Q: The target is a DUF3606 domain-containing protein from Mesorhizobium: MADDSAEHVFRNPNRVSADEAYEVGYFAGVNGITEDQVRALIKLHGEDVVVLVIEARKLREPEQHPLPSVPL

The starting nanobody, numbered sequentially along the chain, is: QVQLQESGGGLVQAGGSLRLSCAASGSISSNDAMGWYRQAPGKEREFVATILRDVLTDYADSVKGRFTISRDNAKNTVYLQMNSLKPEDTAVYYCAVSRGWFRIMLGLVDYWGQGTQVTVSS

Predicted structure:
């Protein structure tokens, strides 16, 4: 019965609901962005996870990566 | 129920290429993630690549730039193009299906293929 437990944690396996803090938090963690960024992406692009991951990747690796890195 | 049949494995010299295929049958759609895992003798099965729909891909660091996953949703078939093969790529390669993005990110596989042997000689 390999198909039952994770679906109960996530309401739809390919959507991220802005109203579900757990889904937003998980998506933010996996994609290396903030929860506020996730909510903004959902507002702009909808809840489809494929679109959201593509857009999250753009935020995480911008062309101008933060130049002021932590000084050694 | 989903059944998975891999093909395309074999023996190849280091630096060579192989293309694996996995045909899926049963209740499967473009909304299911398809991918590849591999297991070398004496090692645990490890993630290689995954694709959701024909666009969202992810790869293990050890294969990035050398392997390309692709998918024909009309045929429910996933492919793994393996270039610049190294002896350490030697393994049984397993096709995998996961019911959606959240499950694949948790490392949960819902259906496994029988595996196809890839052997890379030096």
């Amino acid at each position: 019965m390999a198909d039952d437990s994770a679906e109960h944690v996530f309401r739809n396996p390919n959507r991220v609901s802005a109203d579900e803090a757990y889904e937003v938090g998980y998506f933010a963690g996996v994609n290396g962005i903030t929860e506020d960024q996730v909510r903004a992406l959902i507002k702009l692009h909808g809840e489809d996870v494929v679109v959201l991951v593509i857009e999250a990747r753009k935020l995480r690796e911008p062309e101008q990566h933060p130049l002021p890195s932590v000084p050694l | 129920q989903v059944q998975l049949q891999e093909s395309g494995g074999g023996l190849v010299q280091a630096g060579g290429s192989l293309r694996l295929s996995c045909a899926a049958s049963g209740s499967i759609s473009s909304n299911d993630a398809m991918g590849w895992y591999r297991q070398a003798p004496g090692k645990e099965r490890e993630f290689v690549a995954t694709i959701l729909r024909d666009v969202l891909t992810d790869y293990a660091d050890s294969v990035k730039g050398r392997f390309t996953i692709s998918r024909d949703n009309a045929k429910n078939t996933v492919y793994l193009q393996m270039n610049s093969l190294k002896p350490e790529d030697t393994a049984v390669y397993y096709c995998a299906v996961s019911r959606g993005w959240f499950r694949i990110m948790l490392g949960l596989v819902d259906y496994w293929g029988q595996g196809t042997q890839v052997t890379v000689s030096s």

A: All structures and binding effects discussed here are inferred by computation, not measured.

Q: What happens when binder Asp32, in CDR1, changes to Asn?

A: The candidate ranks higher and becomes the template, the best design so far and the base for further substitutions. Neither residue holds a steady contact, so the benefit may be indirect. Binder Leu56 and Phe102 now reach target Val49, and Phe102 adds target Phe27, while binder Trp101 leaves target Tyr26, Phe27 and Val30.

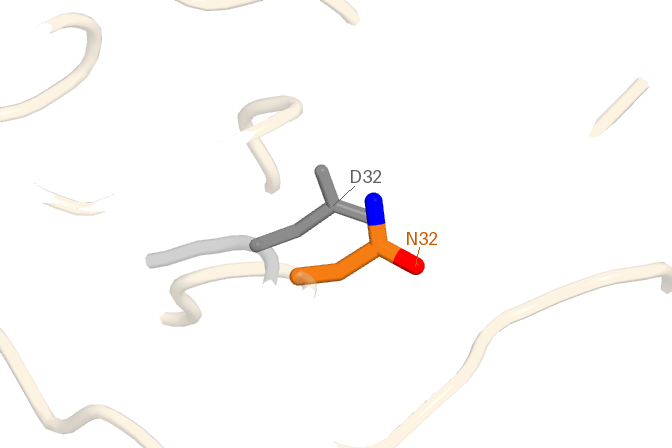
Asp32 to Asn, old side chain gray and new orange; target residues are blue in close-ups, but none is near enough here. Dashes in these pictures mark polar contacts in a single prediction; only those that persist from model to model count as bonds in the text.

Q: What about Leu106 to Ile, in CDR3?

A: It ranks lower and is dropped. Either side chain rests against target Tyr26, but binder Leu56 loses target Val49, and binder Phe102 no longer lies against target Pro13. Branching closer to the backbone may disturb how the loop sits.

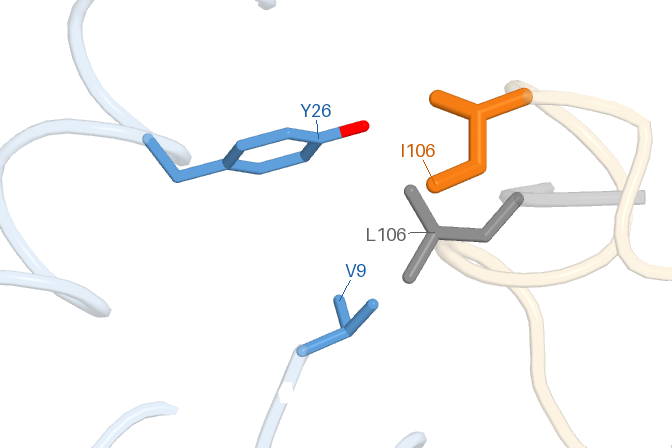
Leu106 to Ile, with target Val9 and Tyr26.

Q: And Gly100 to Phe with Met105 to Arg, both in CDR3?

A: Predicted affinity decreases sharply, and no reliable binding arrangement emerges. In the template, Gly100 only grazes target Pro13 and Asn14, and Met105 brushes target Tyr26. A ring may not fit where glycine sits, or the new charge may be unwelcome; the pair cannot separate these explanations.

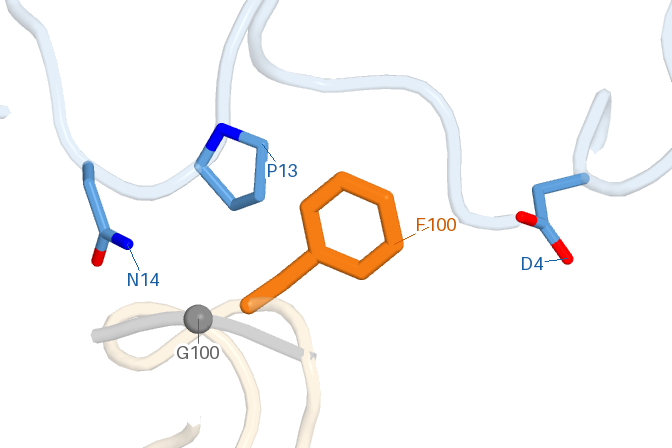
Gly100 to Phe, laid onto the template's pose, with target Asp4, Pro13 and Asn14.

Q: How does Leu52 to Ile in CDR2 fare alongside Phe102 to Leu in CDR3?

A: The pair comes out far behind in the prediction, and its placement is uncertain. Leu52 normally touches target Asn14 and Val50. Phe102 nestles among target Phe10, Pro13, Val16, Tyr26, Phe27 and Val49, with a backbone-to-backbone hydrogen bond to Pro13. Leucine may underfill that largely hydrophobic pocket, though Ile52 could also contribute.

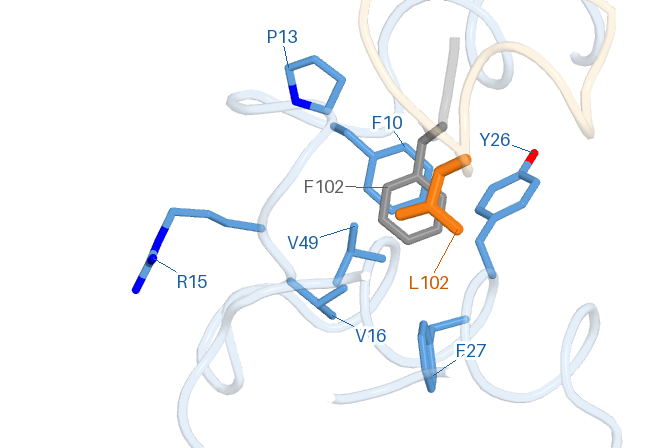
Phe102 to Leu, with target Phe10, Pro13, Val16, Tyr26, Phe27 and Val49.

Q: Suppose Asn31 in CDR1 and Phe102 both change to Val?

A: That is predicted to impair binding severely, leaving no dependable model of the complex. Asn31 hydrogen-bonds to target Asn14 through its backbone, which valine could in principle also do. Shrinking Phe102 therefore seems the likelier cause, though it is not isolated.

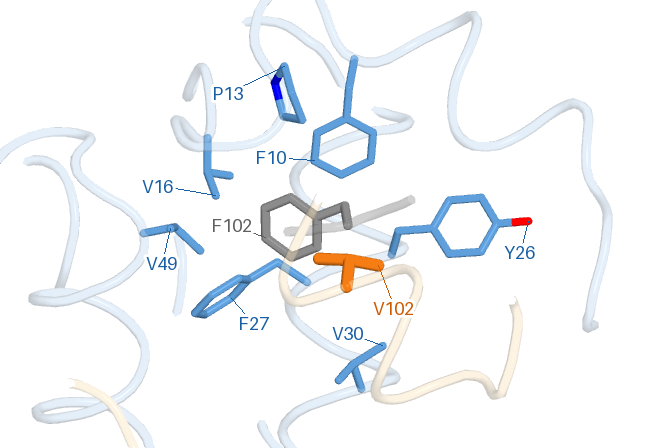
Phe102 to Val, with target Phe10, Pro13, Val16, Tyr26 and Phe27.

Q: What of Leu56 to Ile in CDR2, with Phe102 to Tyr?

A: This candidate ranks far lower and cannot be placed with confidence. The template's Leu56 lies against Val49, Val50 and Val53 on a target helix. Isoleucine changes the shape offered to them, while tyrosine brings a polar hydroxyl to the pocket around binder Phe102. Either might be responsible.

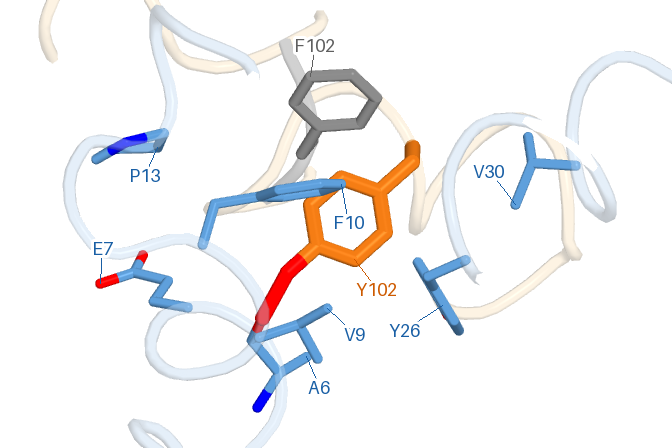
Phe102 to Tyr, with target Phe10, Pro13, Tyr26 and Val30.

Q: And Leu56 to Ile by itself?

A: It is predicted to be very damaging, again with no trustworthy arrangement. Since the two side chains are isomers, the target's valines appear to need leucine's shape as well as its hydrophobicity. This substitution could account for the previous result, leaving the effect of Tyr102 unresolved.

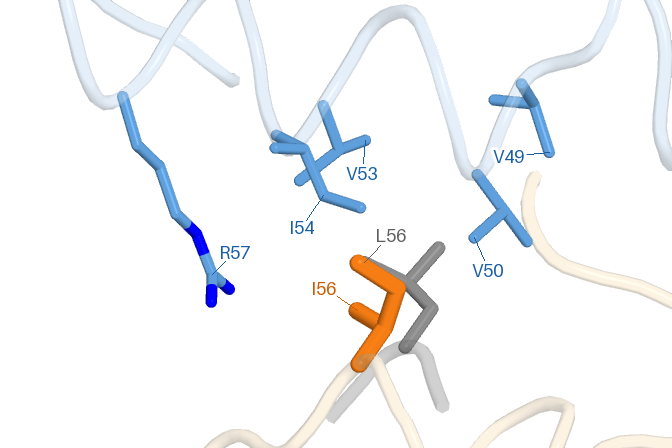
Leu56 to Ile, with target Val49, Val50 and Val53.

Q: What comes of Val55 to Ile and Thr57 to Met in CDR2, plus Leu108 to Ile in CDR3?

A: The candidate comes out behind in the prediction and is set aside. Ile55 keeps the contact with target Val50, but Met57 only skims target Arg57, where the threonine's backbone made a hydrogen bond. Ile108 gives up leucine's contact with target Glu7.

Elsewhere, binder Trp101 gains target Phe27, Val30 and Val53, while binder Leu52, Leu56 and Phe102 lose target Asn14, Val49 and Phe27, respectively. These shifts single out no one substitution.

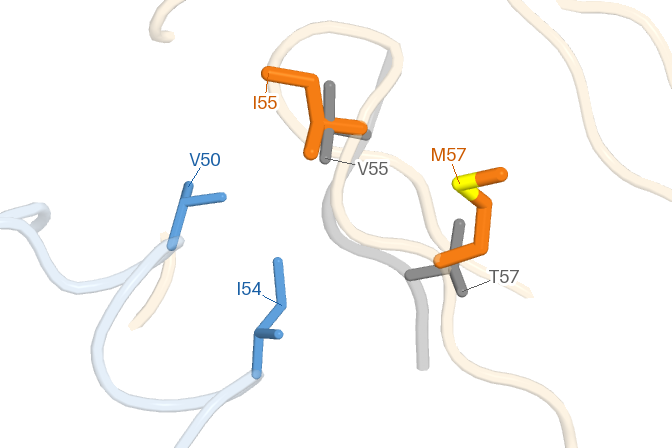
Val55 to Ile and Thr57 to Met, with target Val50 and Ile54.

Q: How about Asp58 to Pro, in CDR2?

A: Predicted affinity decreases steeply, and the binder's position becomes uncertain. Asp58 makes only glancing contact with target Arg57, so lost contact explains little. Proline restricts the backbone and lacks an amide hydrogen, which may distort this stretch of the nanobody.

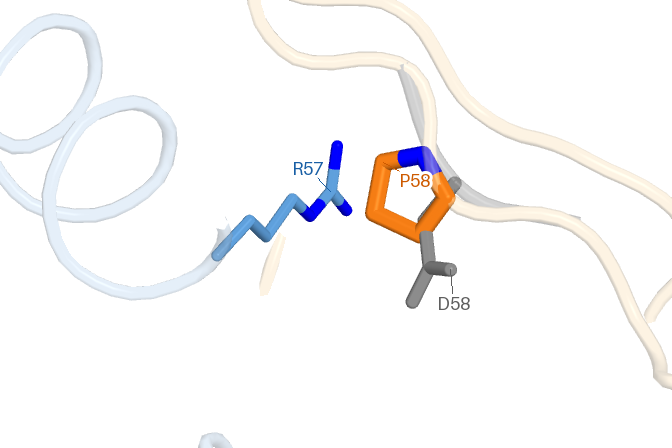
Asp58 to Pro, laid onto the template's pose, with target Arg57.

Q: What if Arg53 changes to Lys in CDR2, with Arg99 to Leu and Gly100 to Phe in CDR3?

A: The combination ranks far lower, with no convincing complex. Binder Arg53 forms a salt bridge with target Asp48 and leans on target Val50; lysine keeps the charge but lacks arginine's broad hydrogen-bonding tip. Arg99 and Gly100 only brush the target, around Pro13 and Asn14. Phe100 recurs from an earlier poor candidate, making it a suspect without settling the matter.

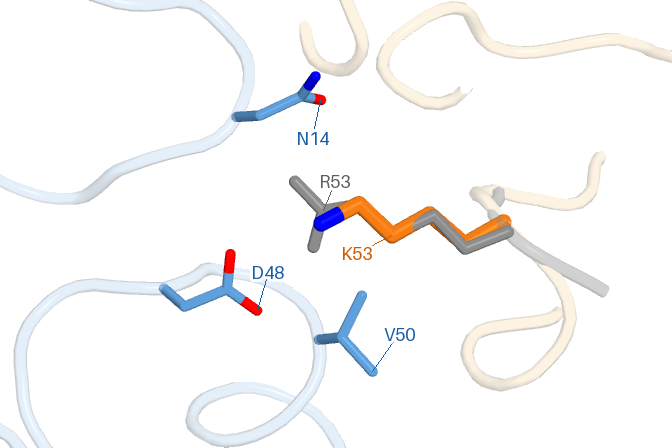
Arg53 to Lys, laid onto the template's pose, with target Asn14, Asp48 and Val50.

Q: And Phe102 to Ser, Leu106 to Ser and Leu108 to Met, all in CDR3?

A: Together they are predicted to impair binding greatly, and no arrangement is reliable. Small polar serines probably cannot replace Phe102 in its pocket or Leu106 against target Tyr26. The effect of Met108, replacing a leucine that touches target Glu7, cannot be separated out.

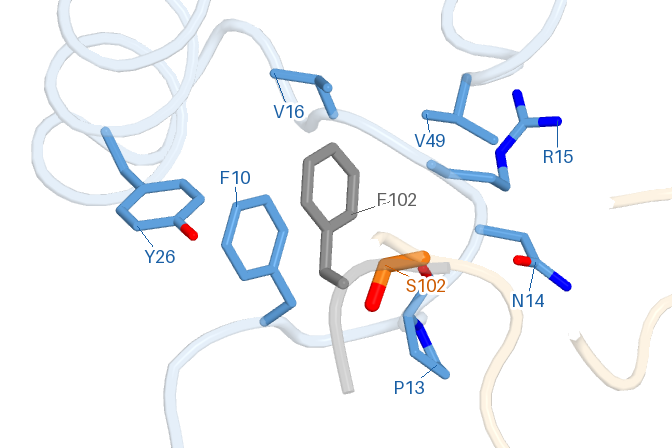
Phe102 to Ser, laid onto the template's pose, with target Phe10, Pro13, Val16 and Tyr26.

Q: Where does Leu52 to Ile land with Arg103 to Pro and Leu108 to Lys in CDR3?

A: Far behind in the prediction, without a credible placement. The original residues touch target Asn14 and Val50, Pro13, and Glu7, respectively. Proline might bend CDR3 right beside binder Phe102, and any attraction between Lys108 and target Glu7 appears not to compensate. The other substitution, Ile52, could matter too.

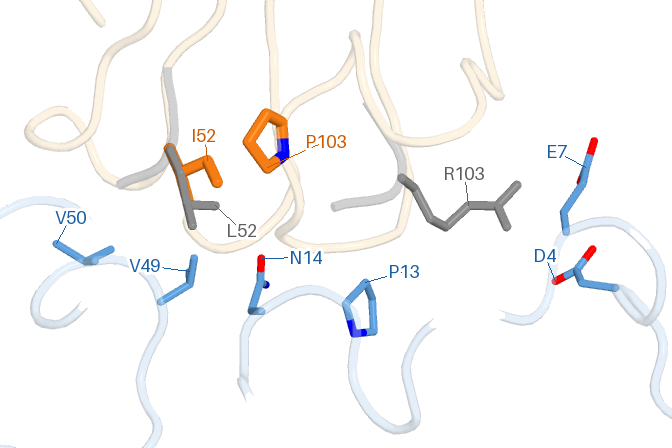
Arg103 to Pro and Leu52 to Ile, laid onto the template's pose, with target Glu7, Pro13, Asn14 and Val50.

Q: What about Leu52 to Phe with Leu106 to Ile?

A: The pair ranks far lower, and the modelled complex is unreliable. Ile106 alone costs less, so Phe52 probably adds to the damage. Its ring may be a poor shape for leucine's place beside target Asn14 and Val50.

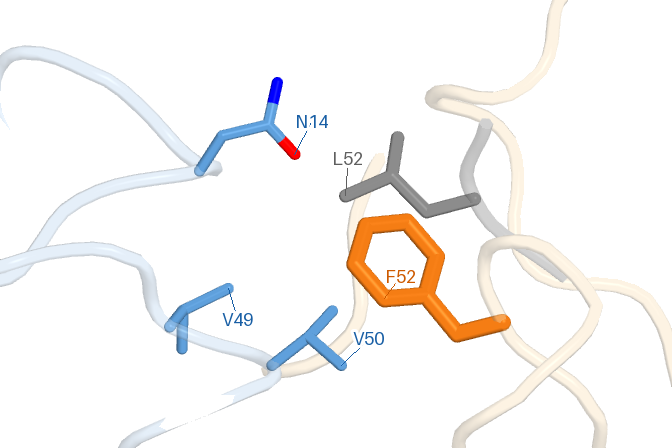
Leu52 to Phe, with target Asn14, Val49 and Val50.

Q: How do Val55 to Ile and Thr57 to Met fare with Arg103 to Asp?

A: They are predicted to improve binding, and all three enter the template. Ile55 has only light contact with target Val50, Met57 keeps the backbone hydrogen bond to target Arg57, and Asp103 rests on target Pro13 as arginine did. Binder Arg99 now settles against that proline and hydrogen-bonds to the backbone of target Phe10.

Removing a nearby positive charge may help Arg99 settle. However, the earlier candidate with Ile55 and Met57 also changed Leu108, so Asp103 cannot take sole credit.

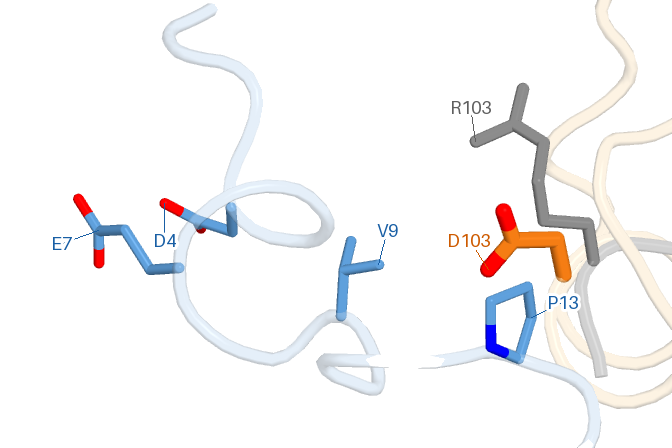
Arg103 to Asp, with target Asp4, Glu7, Val9 and Pro13.

Q: And Asp58 to Gly with Leu108 to Ile?

A: Predicted affinity increases, and both are carried forward. Ile108 sits against target Val9, which leucine only grazed. Gly58 gives up the salt bridge that Asp58 makes with target Arg57 in this template, and binder Arg99 loses its bond to target Phe10.

The new hydrophobic contact may outweigh these losses, though Ile108 also appears in a lower-ranking candidate, so any benefit seems to depend on context. Glycine's acceptance fits the idea that Pro58 posed a backbone problem.

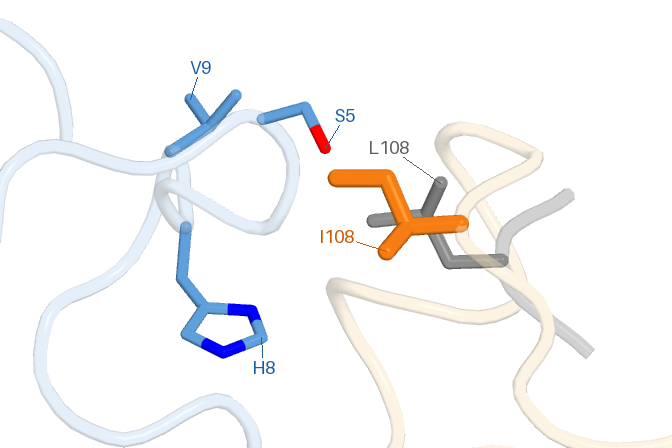
Leu108 to Ile, with target Ser5, His8 and Val9.

Q: What follows from Asp103 to Asn with Leu106 to Phe?

A: The candidate ranks lower, so the template stands. Asn103 still touches target Pro13. Phe106 retains target Phe10 and Tyr26 but loses leucine's contact with Val9, while binder Leu52 and Ile55 gain contact with target Val50. Either the ring's fit or the lost charge could explain the decline.

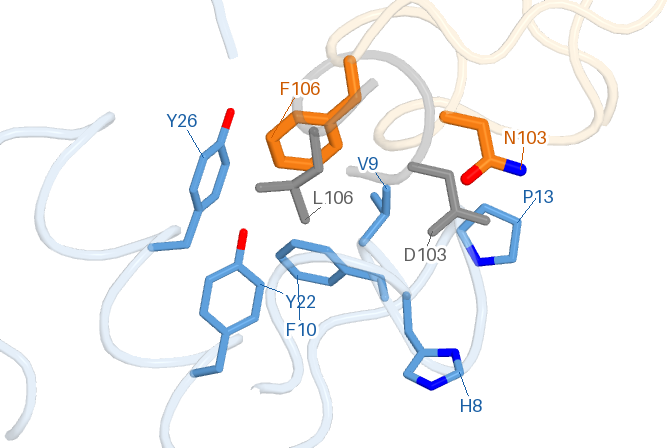
Leu106 to Phe and Asp103 to Asn, with target Val9, Phe10, Pro13 and Tyr26.

Q: Which design is best overall?

A: The one carrying Asn32, Ile55, Met57, Gly58, Asp103 and Ile108. It ranks far higher than the start, with a confidently predicted interface.

Its sequence is: QVQLQESGGGLVQAGGSLRLSCAASGSISSNNAMGWYRQAPGKEREFVATILRDILMGYADSVKGRFTISRDNAKNTVYLQMNSLKPEDTAVYYCAVSRGWFDIMLGIVDYWGQGTQVTVSS

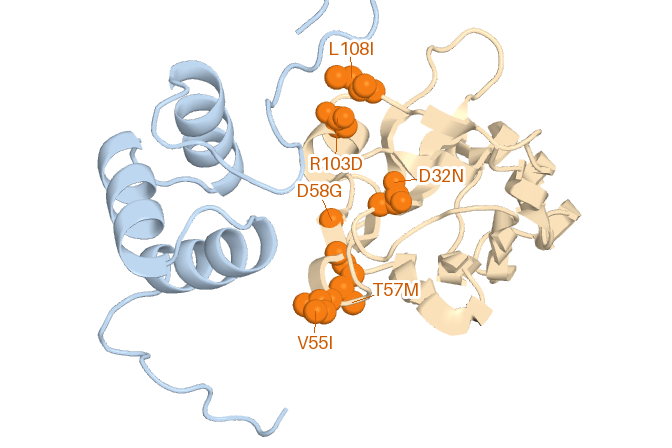
The final complex, target pale blue and binder pale orange, with side chains that differ from the start as orange spheres.

Q: What does this target want from a binder?

A: The predictions favor closely fitting hydrophobic side chains: Phe102 in the pocket bounded by target Phe10, Pro13, Val16, Tyr26, Phe27 and Val49; Leu56 on target Val49, Val50 and Val53; Leu106 against target Val9, Phe10 and Tyr26; and Ile108 on target Val9.

Polar contacts complete the modelled interface. Binder Arg53 pairs with target Asp48, and binder Arg99 hydrogen-bonds to target His8. The backbones of binder Trp101 and Phe102 bond to target Pro13, and those of binder Asn31 and Trp101 to target Asn14. Neutral Asn is preferred over Asp at binder position 32.

The clearest substitutions to avoid are Ile at binder position 56 or 106 and Pro at 58. Replacing Leu52, Gly100 or Phe102 also looks risky, though that evidence comes only from combined substitutions.